The target is the ribosomal processing cysteine protease Prp from Eubacteriales.

Target sequence: MINRIEFFKSGDMLTGFECKGHTGFADEGNDVLCAFISSACYLTANTITDVIKLDARASASDGYMSLRIKSSPEKAQDILNGLVLHMTELQKDYPQNIKVTISEV

Starting antibody Fv, numbered sequentially along each chain: VH: EVKLQQSGAELVKPGASVKLSCTASGFSITHSIIHWVKQRPGQGLEWIGRIYALLSLAKYDPKFQGKATITVDMYSNIAYLRLTSLTSEDTAVYYCGRDASEYGIDLWGAGTTVTVSS VL: DIELTQSPSSVPVTLGESVSISCRSSTSVAEFDGNDVLYWFLQRPGQSPQLLIYYASKLFSGVSDRFSGSGSGTDFTLRISRVEAGDFGVYYCLQPELNRDTFGSGTKLEIK

Folding the sequences together gives this model.
Amino acid sequence: MINRIEFFKSGDMLTGFECKGHTGFADEGNDVLCAFISSACYLTANTITDVIKLDARASASDGYMSLRIKSSPEKAQDILNGLVLHMTELQKDYPQNIKVTISEV
Amino acid sequence: EVKLQQSGAELVKPGASVKLSCTASGFSITHSIIHWVKQRPGQGLEWIGRIYALLSLAKYDPKFQGKATITVDMYSNIAYLRLTSLTSEDTAVYYCGRDASEYGIDLWGAGTTVTVSS
Amino acid sequence: DIELTQSPSSVPVTLGESVSISCRSSTSVAEFDGNDVLYWFLQRPGQSPQLLIYYASKLFSGVSDRFSGSGSGTDFTLRISRVEAGDFGVYYCLQPELNRDTFGSGTKLEIK
């Protein structure tokens, strides 16, 4: 059971992310891990869209979320890099259950 | 069999409150998002809100803030919609729906009719 | 706030004809894994809604391939080929967002 978080970048700047998890997993440990991931992703996305107020498109459903910044992402770098750090630290603790990647777009 | 079973019809007086239930069978609501949708007689669908059962976190359309409260009991596998300060505008059929990953709302209850009459 | 406008609001159709229904959003829809996130539902008279199309163009399991979805960004179309009696009812598009979902205004498909 792997929770995947893919960050998007353009040159040196992060521009968004997608996350996807397997929701059919019944293990209590995975339920807690899914909650950690979901909460952090919501914090990040809501901050970008409603606090920083960047032009972005975001959607969420059970087991996945996407956020893509359409304008300049400069003001979102701290929060996005914070999410990268958070997820890579979670990956160290749960290496069989979390995969973090960064892709050029 | 995977289904959502909704509670029976309600006849209520203005100013009262009502609590509707939506019971999941064949799957666990712990790993689901449950939506509530309103439809007035002869009208279209209105999204009320949804609850992320895992987080016990509900989100609402602004029109329903203060009117509706969505909760879950993960032990009983039931989602609830509580409506308060009922008026004739609340007379409607209320549907629950399961959000399943990329498919969106792929499973619907049969609806509960609420009639608010003086 | 998003406005999700369907047109026409009602369309009379003869059995066997094809018809197209439009859904237009005031704000472009979100994207996930290369797909525009927009859904189509049918509500037959006296019934609950049922899912037809997910991700703008993907056919839900068990739904006839006479239904097809297309479009991107702000403009989406549901096409119904060779209309059958079971196709009559009201069609809704749905645009999910981060914190709220928006249903379209609805298009009623009626027997001509």

All structures and binding outcomes here are computed predictions, and none comes from an experiment.

## Trial 1: VL D33H and L98I

Substituting VL D33H and L98I is expected to reduce affinity sharply. In the starting design, VL D33 in CDR-L1 makes a backbone hydrogen bond to Prp E18, despite their like charges. VL L98 in CDR-L3 nestles among Prp Y42, A45, N46, A58 and M65, where helix meets sheet. Isoleucine branches nearer the backbone and may fit poorly, but the variant cannot be placed reliably, leaving the cause open.

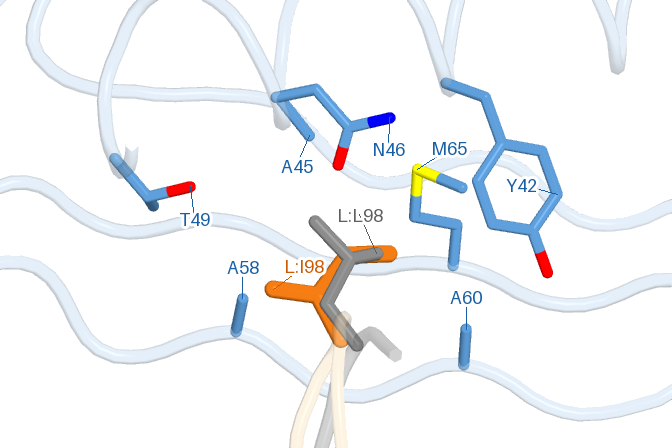
VL L98I near Prp Y42, A45, A58 and M65, with the old side chain gray, the new one orange and target residues blue. In every panel, a dashed line is a polar contact in that particular model; the text follows the consensus of the predictions, so the two can differ.

## Trial 2: VH H31D and VL L98F

Predicted affinity falls steeply with VH H31D and VL L98F. VH H31 in CDR-H1 hydrogen-bonds to Prp D31 and the backbone of Prp T23. Aspartate could repel the former, while phenylalanine could crowd the leucine's niche. Both are inferences, since no dependable model of the complex emerges.

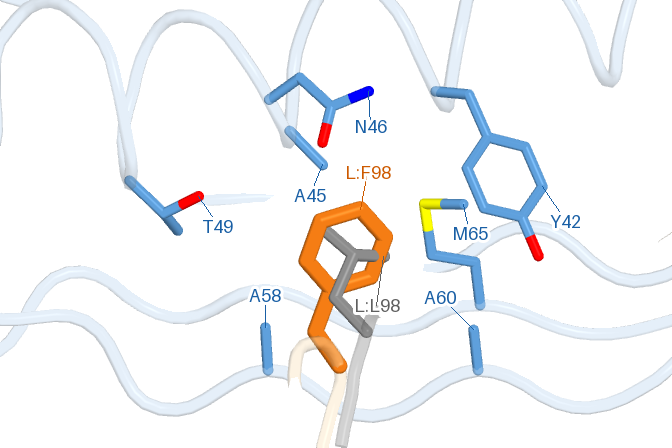
VL L98F among Prp Y42, A45, N46, A58 and M65.

## Trial 3: VL P96A and L98F

Pairing VL P96A with L98F also brings a large fall in predicted affinity. VL P96 only grazes Prp S59, but its ring may hold CDR-L3 in shape. The variant's binding mode is uncertain. Two failures with VL L98F cast suspicion on the bulky ring without isolating it.

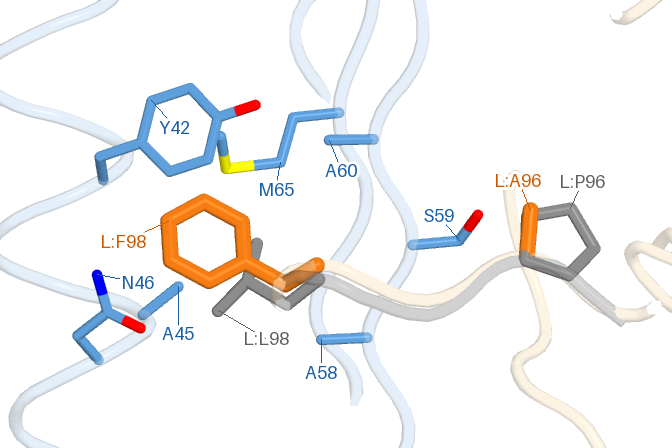
VL L98F and P96A laid onto the earlier design's pose, near Prp Y42, A58 and S59.

## Trial 4: VH I29S and I105R

VH I29S and I105R together are expected to enhance affinity, and this design becomes the current lead. Neither position, in CDR-H1 and CDR-H3 respectively, touches the target consistently before or after. Instead, VH H31 gains Prp C34 and A35, VH I33 trades Prp D62 for A60, and VH L54 and L55 lose Prp D31 and A35 respectively. The loops may settle differently, but the contacts do not clearly explain the gain.

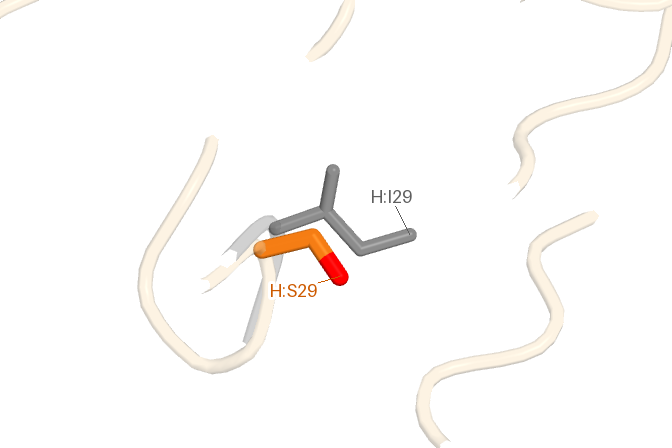
VH I29S, with the old binder laid onto the new pose and no target residue close enough to draw.

## Trial 5: VH Y52K, D99I and VL F32L

With VH Y52K, VH D99I and VL F32L, predicted affinity drops far below the current lead's. In the lead, VH Y52 in CDR-H2 hydrogen-bonds to Prp S38 and leans on Y42, while VH D99 meets Prp S61. VL F32 lies across Prp E18, K20, Y64 and S66, a sheet surface that plausibly suits a flat ring. The variant removes two aromatics at once and finds no convincing placement.

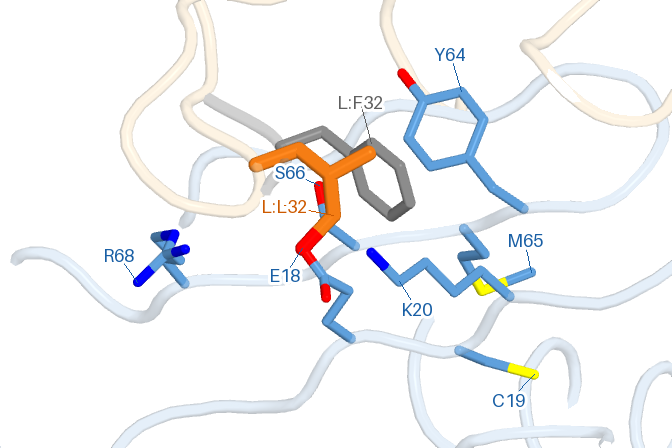
VL F32L beside Prp E18, K20, Y64 and S66.

## Trial 6: VH L55F, VL L98M and N99R

The combination of VH L55F, VL L98M and VL N99R is expected to reduce affinity. At VH 55, phenylalanine keeps the leucine's contact with Prp S39 but loses Y42. VL M98 retains a backbone hydrogen bond to Prp A58 and reaches further, to Prp S59, A60 and M65. VL R99 gives up the asparagine's hydrogen bond to Prp T49 and merely brushes Prp D50. The methionine's wider reach apparently does not offset the losses.

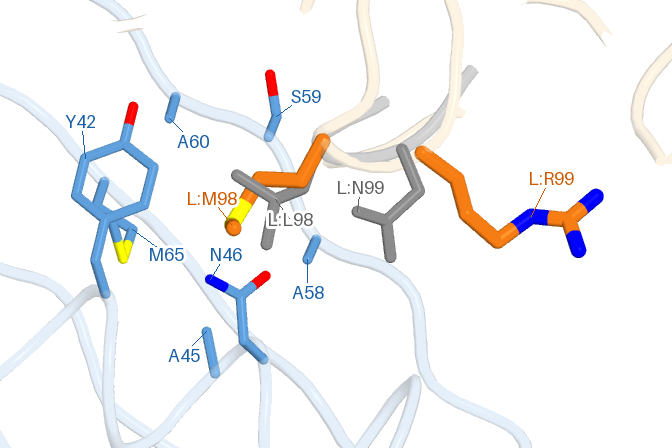
VL L98M and N99R near Prp Y42, N46, A58 and M65.

## Trial 7: VH H31N and VL P96A

Predicted affinity falls when VH H31N accompanies VL P96A. The histidine rests against Prp T23, C34 and A35, whereas the smaller asparagine only skims that region. Alanine at VL 96 loses the backbone hydrogen bond that the lead's proline makes to Prp S59, perhaps by loosening the loop. Hydrogen bonds from VH Y52 to Prp S38 and VH A100 to Prp S61 also disappear.

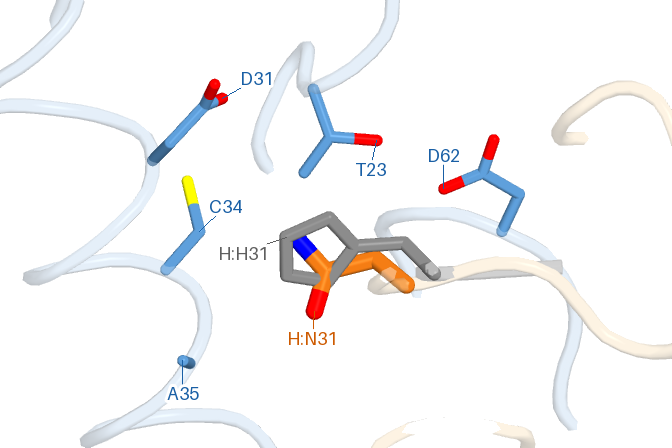
VH H31N near Prp T23, D31, C34 and A35.

## Trial 8: VH H31R and VL E97V

VH H31R with VL E97V is expected to reduce affinity greatly. Valine cannot keep the salt bridge from VL E97 to Prp R57, and arginine may be too long for the histidine's place beside Prp C34 and A35. With no trustworthy structure for the variant, either could be responsible.

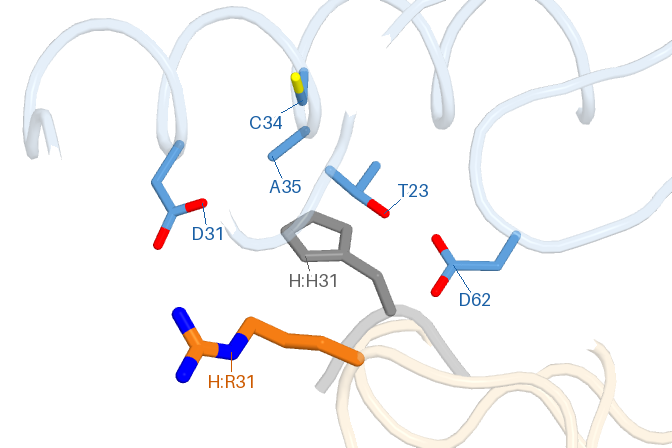
VH H31R laid onto the earlier design's pose, near Prp T23, D31, C34 and A35.

## Trial 9: VH Y52H and VL F32Y

VH Y52H and VL F32Y leave predicted affinity essentially unchanged, and the current lead stays. VH H52 still touches Prp Y42 but loses S38, which VH L55 picks up. VL Y32 covers Prp E18, K20, Y64 and S66 just as phenylalanine does. Unlike trial 5, this pair keeps both positions aromatic, which may be why it is tolerated.

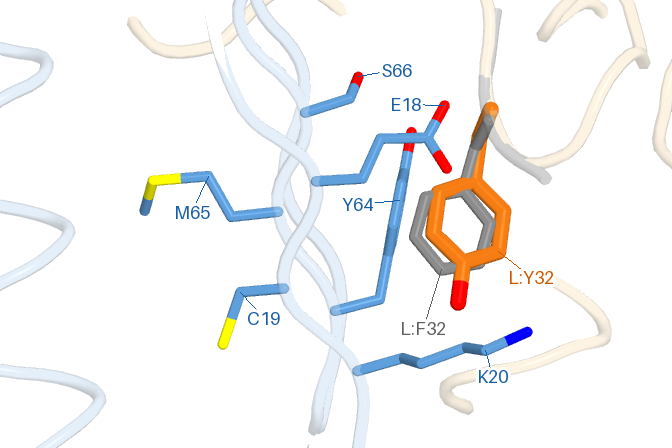
VL F32Y against Prp E18, K20, Y64 and S66.

## Trial 10: VH S32G, D99P and S101I

Predicted affinity rises with VH S32G, D99P and S101I, and all three carry forward in the current lead. VH G32 and P99 lightly touch Prp D62 and S61 respectively, while VH I101 loses the serine's backbone hydrogen bonds to both. Elsewhere, VH R50 gains a hydrogen bond to Prp Y42, VH L54 and L55 recover Prp D31 and A35, and VH H31 leaves Prp C34 and A35. Glycine and proline alter backbone preferences, so the benefit may come from reshaped loops.

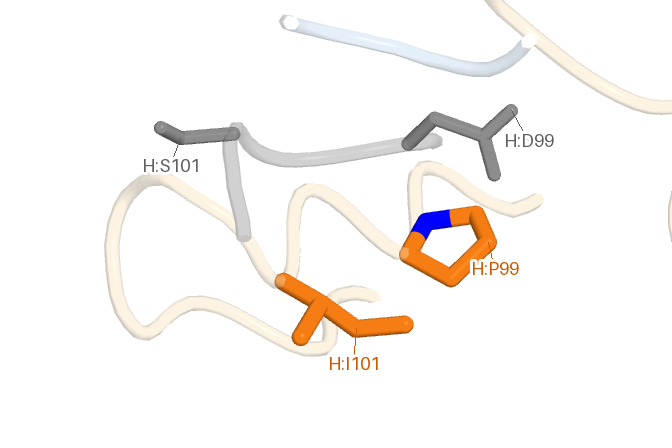
VH D99P and S101I, with the old binder laid onto the new pose and no target residue close enough to draw.

## Trial 11: VH L55N and VL N99E

Introducing VH L55N and VL N99E lowers predicted affinity severely, with no credible complex. VH L55 sits on the Prp helix at A35 and S39, where asparagine would offer less nonpolar surface. VL N99, which now hydrogen-bonds to Prp N46, becomes an acid that Prp D50 might repel. Since arginine also features in a loss, in trial 6, a compact neutral amide may suit VL 99 better than either charge.

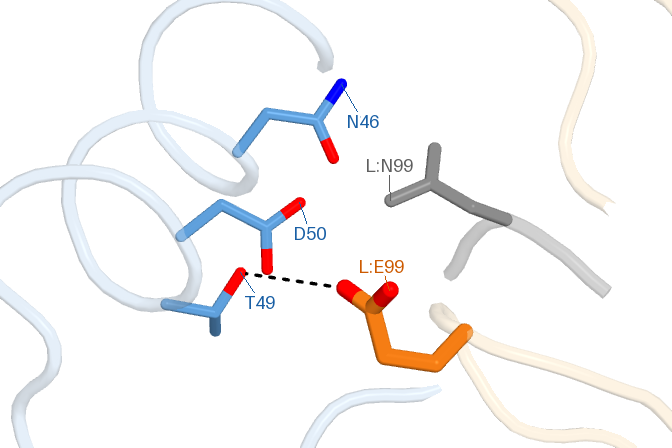
VL N99E near Prp N46, T49 and D50.

## Trial 12: VH P99Q and VL S28G

VH P99Q plus VL S28G is expected to reduce affinity substantially. The glutamine adds a hydrogen bond to the Prp A60 backbone and contacts Prp S61, while VL G28 preserves the backbone hydrogen bond to Prp R57. However, the contacts gained by VH R50, L54 and L55 in trial 10 vanish. This suggests that proline helps position the VH loops, although the glycine may contribute to the loss.

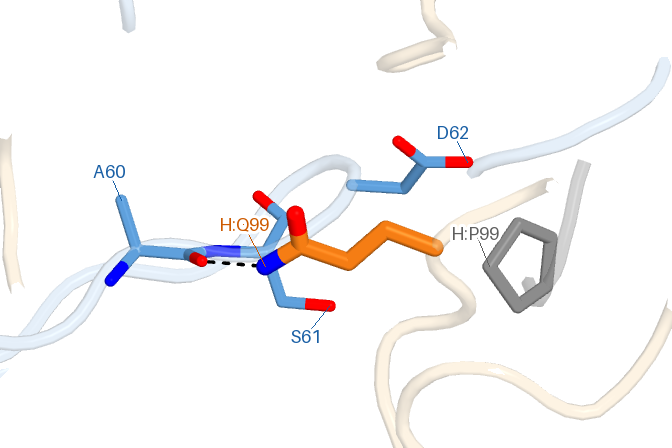
VH P99Q beside Prp A60, S61 and D62.

## Trial 13: VH H31N and Y103L

Predicted affinity holds about steady with VH H31N and Y103L, and neither is kept. VH N31 stays against Prp D31 without the histidine's hydrogen bond. In CDR-H3, VH Y103 hydrogen-bonds to Prp T23 and contacts T23, F25 and D62, whereas leucine only brushes Prp T23 and G24. The thinner contacts do not explain the even outcome.

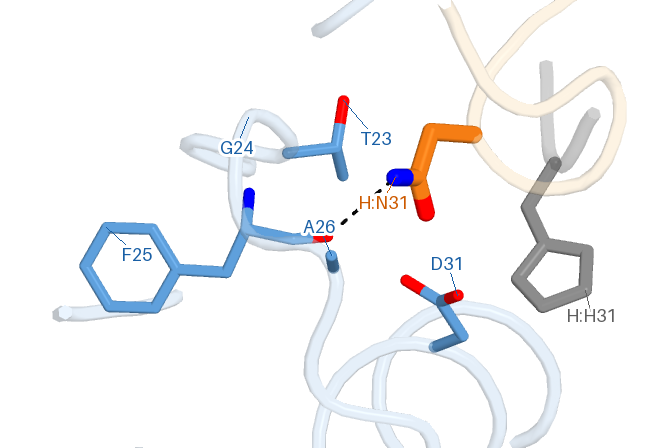
VH H31N near Prp T23, F25 and D31.

## Trial 14: VH T30R and H31N

Combining VH T30R with H31N is expected to enhance affinity, and the variant takes over as the current lead. VH T30 has no lasting target contact, but arginine forms a salt bridge with Prp D31, which VH N31 still touches. VH E102 and VL Y39 also engage Prp Y64, and VH Y103 reaches Prp G24. Since VH H31N brings no gain in its other pairings, the arginine is the likelier contributor, though it is never tested alone.

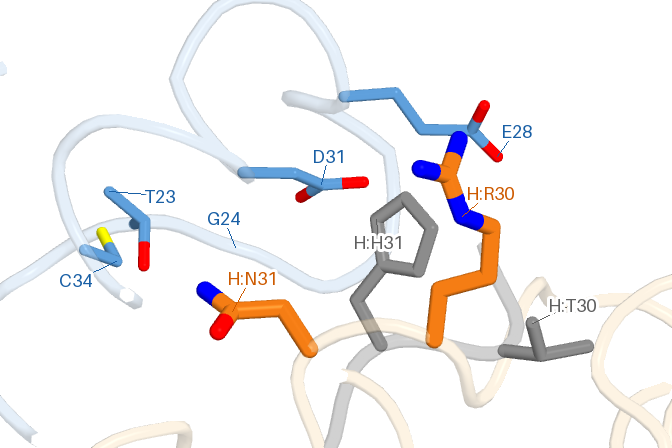
VH H31N and T30R near Prp T23, E28 and D31.

## Trial 15: VH G32H, Y52K and VL S28D

Under VH G32H, VH Y52K and VL S28D, predicted affinity falls. VH H32 grazes Prp D62 much as glycine does, while lysine at VH 52 retains little of the tyrosine's contact with Prp S38. VL D28 touches Prp R57 but loses the backbone hydrogen bond and forms no salt bridge. VH L55 and L57 also slip from Prp S39 and Y42, suggesting that the ring at VH 52 supports CDR-H2.

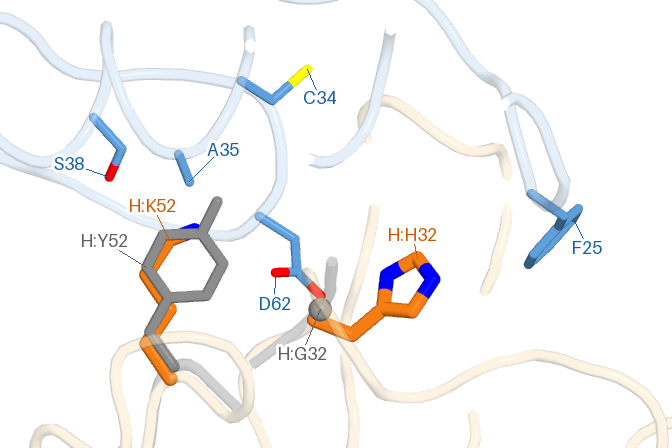
VH Y52K and G32H near Prp A35, S38 and D62.

## Trial 16: VH R105T, VL F32I and P96S

A large drop in predicted affinity follows VH R105T, VL F32I and VL P96S. In the current lead, VH R105 rests on Prp F25, VL F32 covers the sheet around Prp Y64, and the VL P96 backbone hydrogen-bonds to Prp S59. The variant has no reliable placement. Its failure fits earlier losses involving an aliphatic residue at VL 32 or removal of this proline.

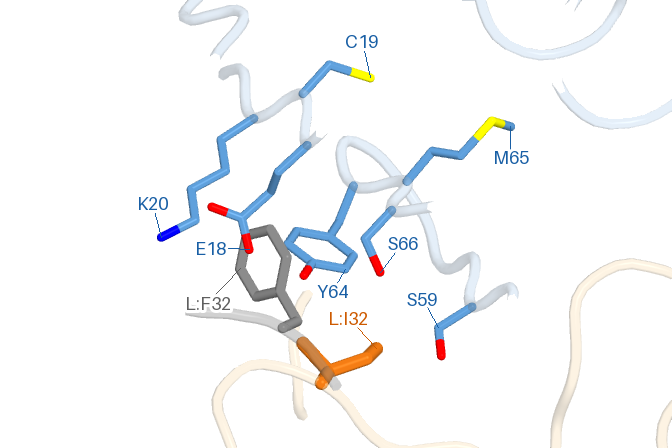
VL F32I near Prp E18, K20, Y64 and S66.

## Trial 17: VH Y103T and VL E31G

Making VH Y103T and VL E31G is expected to reduce affinity markedly. Threonine reaches Prp F25 but abandons the tyrosine's contacts with Prp T23, G24 and G63. Glycine loses the salt bridge to Prp R68, and its backbone hydrogen bond moves from Prp S66 to R68. Neighboring VL F32 slides off Prp E18 and K20 toward F8 and L67. As VH Y103L is tolerated in trial 13, losing the glutamate may matter more.

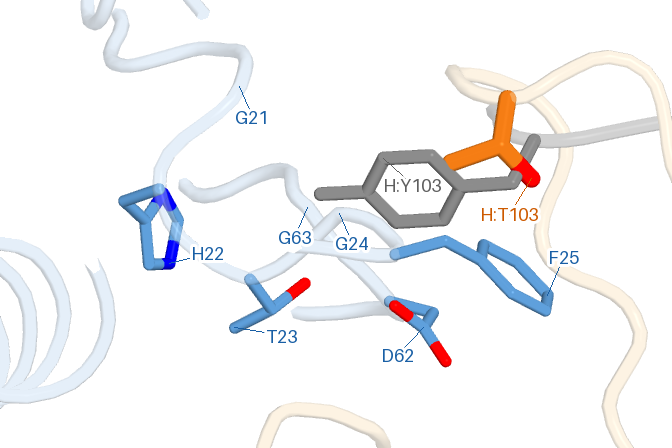
VH Y103T near Prp T23, G24, F25 and G63.

## What Prp wants from a binder

The best design overall comes from trial 14, with predicted affinity far above the start and a confidently modelled interface. It carries VH I29S, T30R, H31N, S32G, D99P, S101I and I105R, with VL unchanged.

Final sequence: VH: EVKLQQSGAELVKPGASVKLSCTASGFSSRNGIIHWVKQRPGQGLEWIGRIYALLSLAKYDPKFQGKATITVDMYSNIAYLRLTSLTSEDTAVYYCGRPAIEYGRDLWGAGTTVTVSS VL: DIELTQSPSSVPVTLGESVSISCRSSTSVAEFDGNDVLYWFLQRPGQSPQLLIYYASKLFSGVSDRFSGSGSGTDFTLRISRVEAGDFGVYYCLQPELNRDTFGSGTKLEIK

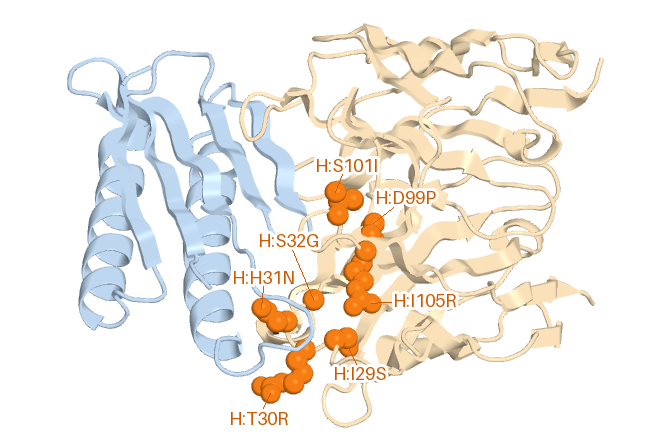
The whole final complex, with the target pale blue, the binder pale orange and side chains that differ from the start as orange spheres.

Every trial changes several residues, so individual preferences remain inferences. In VL, the predictions favor leucine at 98 between the Prp helix and sheet, phenylalanine or tyrosine at 32 over Prp K20 and Y64, and glutamate at 31 facing Prp R68. They also favor keeping VL P96, E97 and N99, which hydrogen-bond to Prp S59, A60 and N46 respectively.

In VH, they favor arginine at 30 beside Prp D31, an aromatic at 52, and leucines at 54 and 55 along the Prp helix. VH G32 and P99 may serve mainly to shape the loops, while VH Y103 and R105 meet the Prp loop spanning T23 to F25.

The predictions argue against charged residues at VH 31 or VL 99, lysine at VH 52, aliphatic side chains at VL 32, and replacing VL P96 or L98. An added local contact is no guarantee of higher predicted affinity when neighboring loops lose theirs.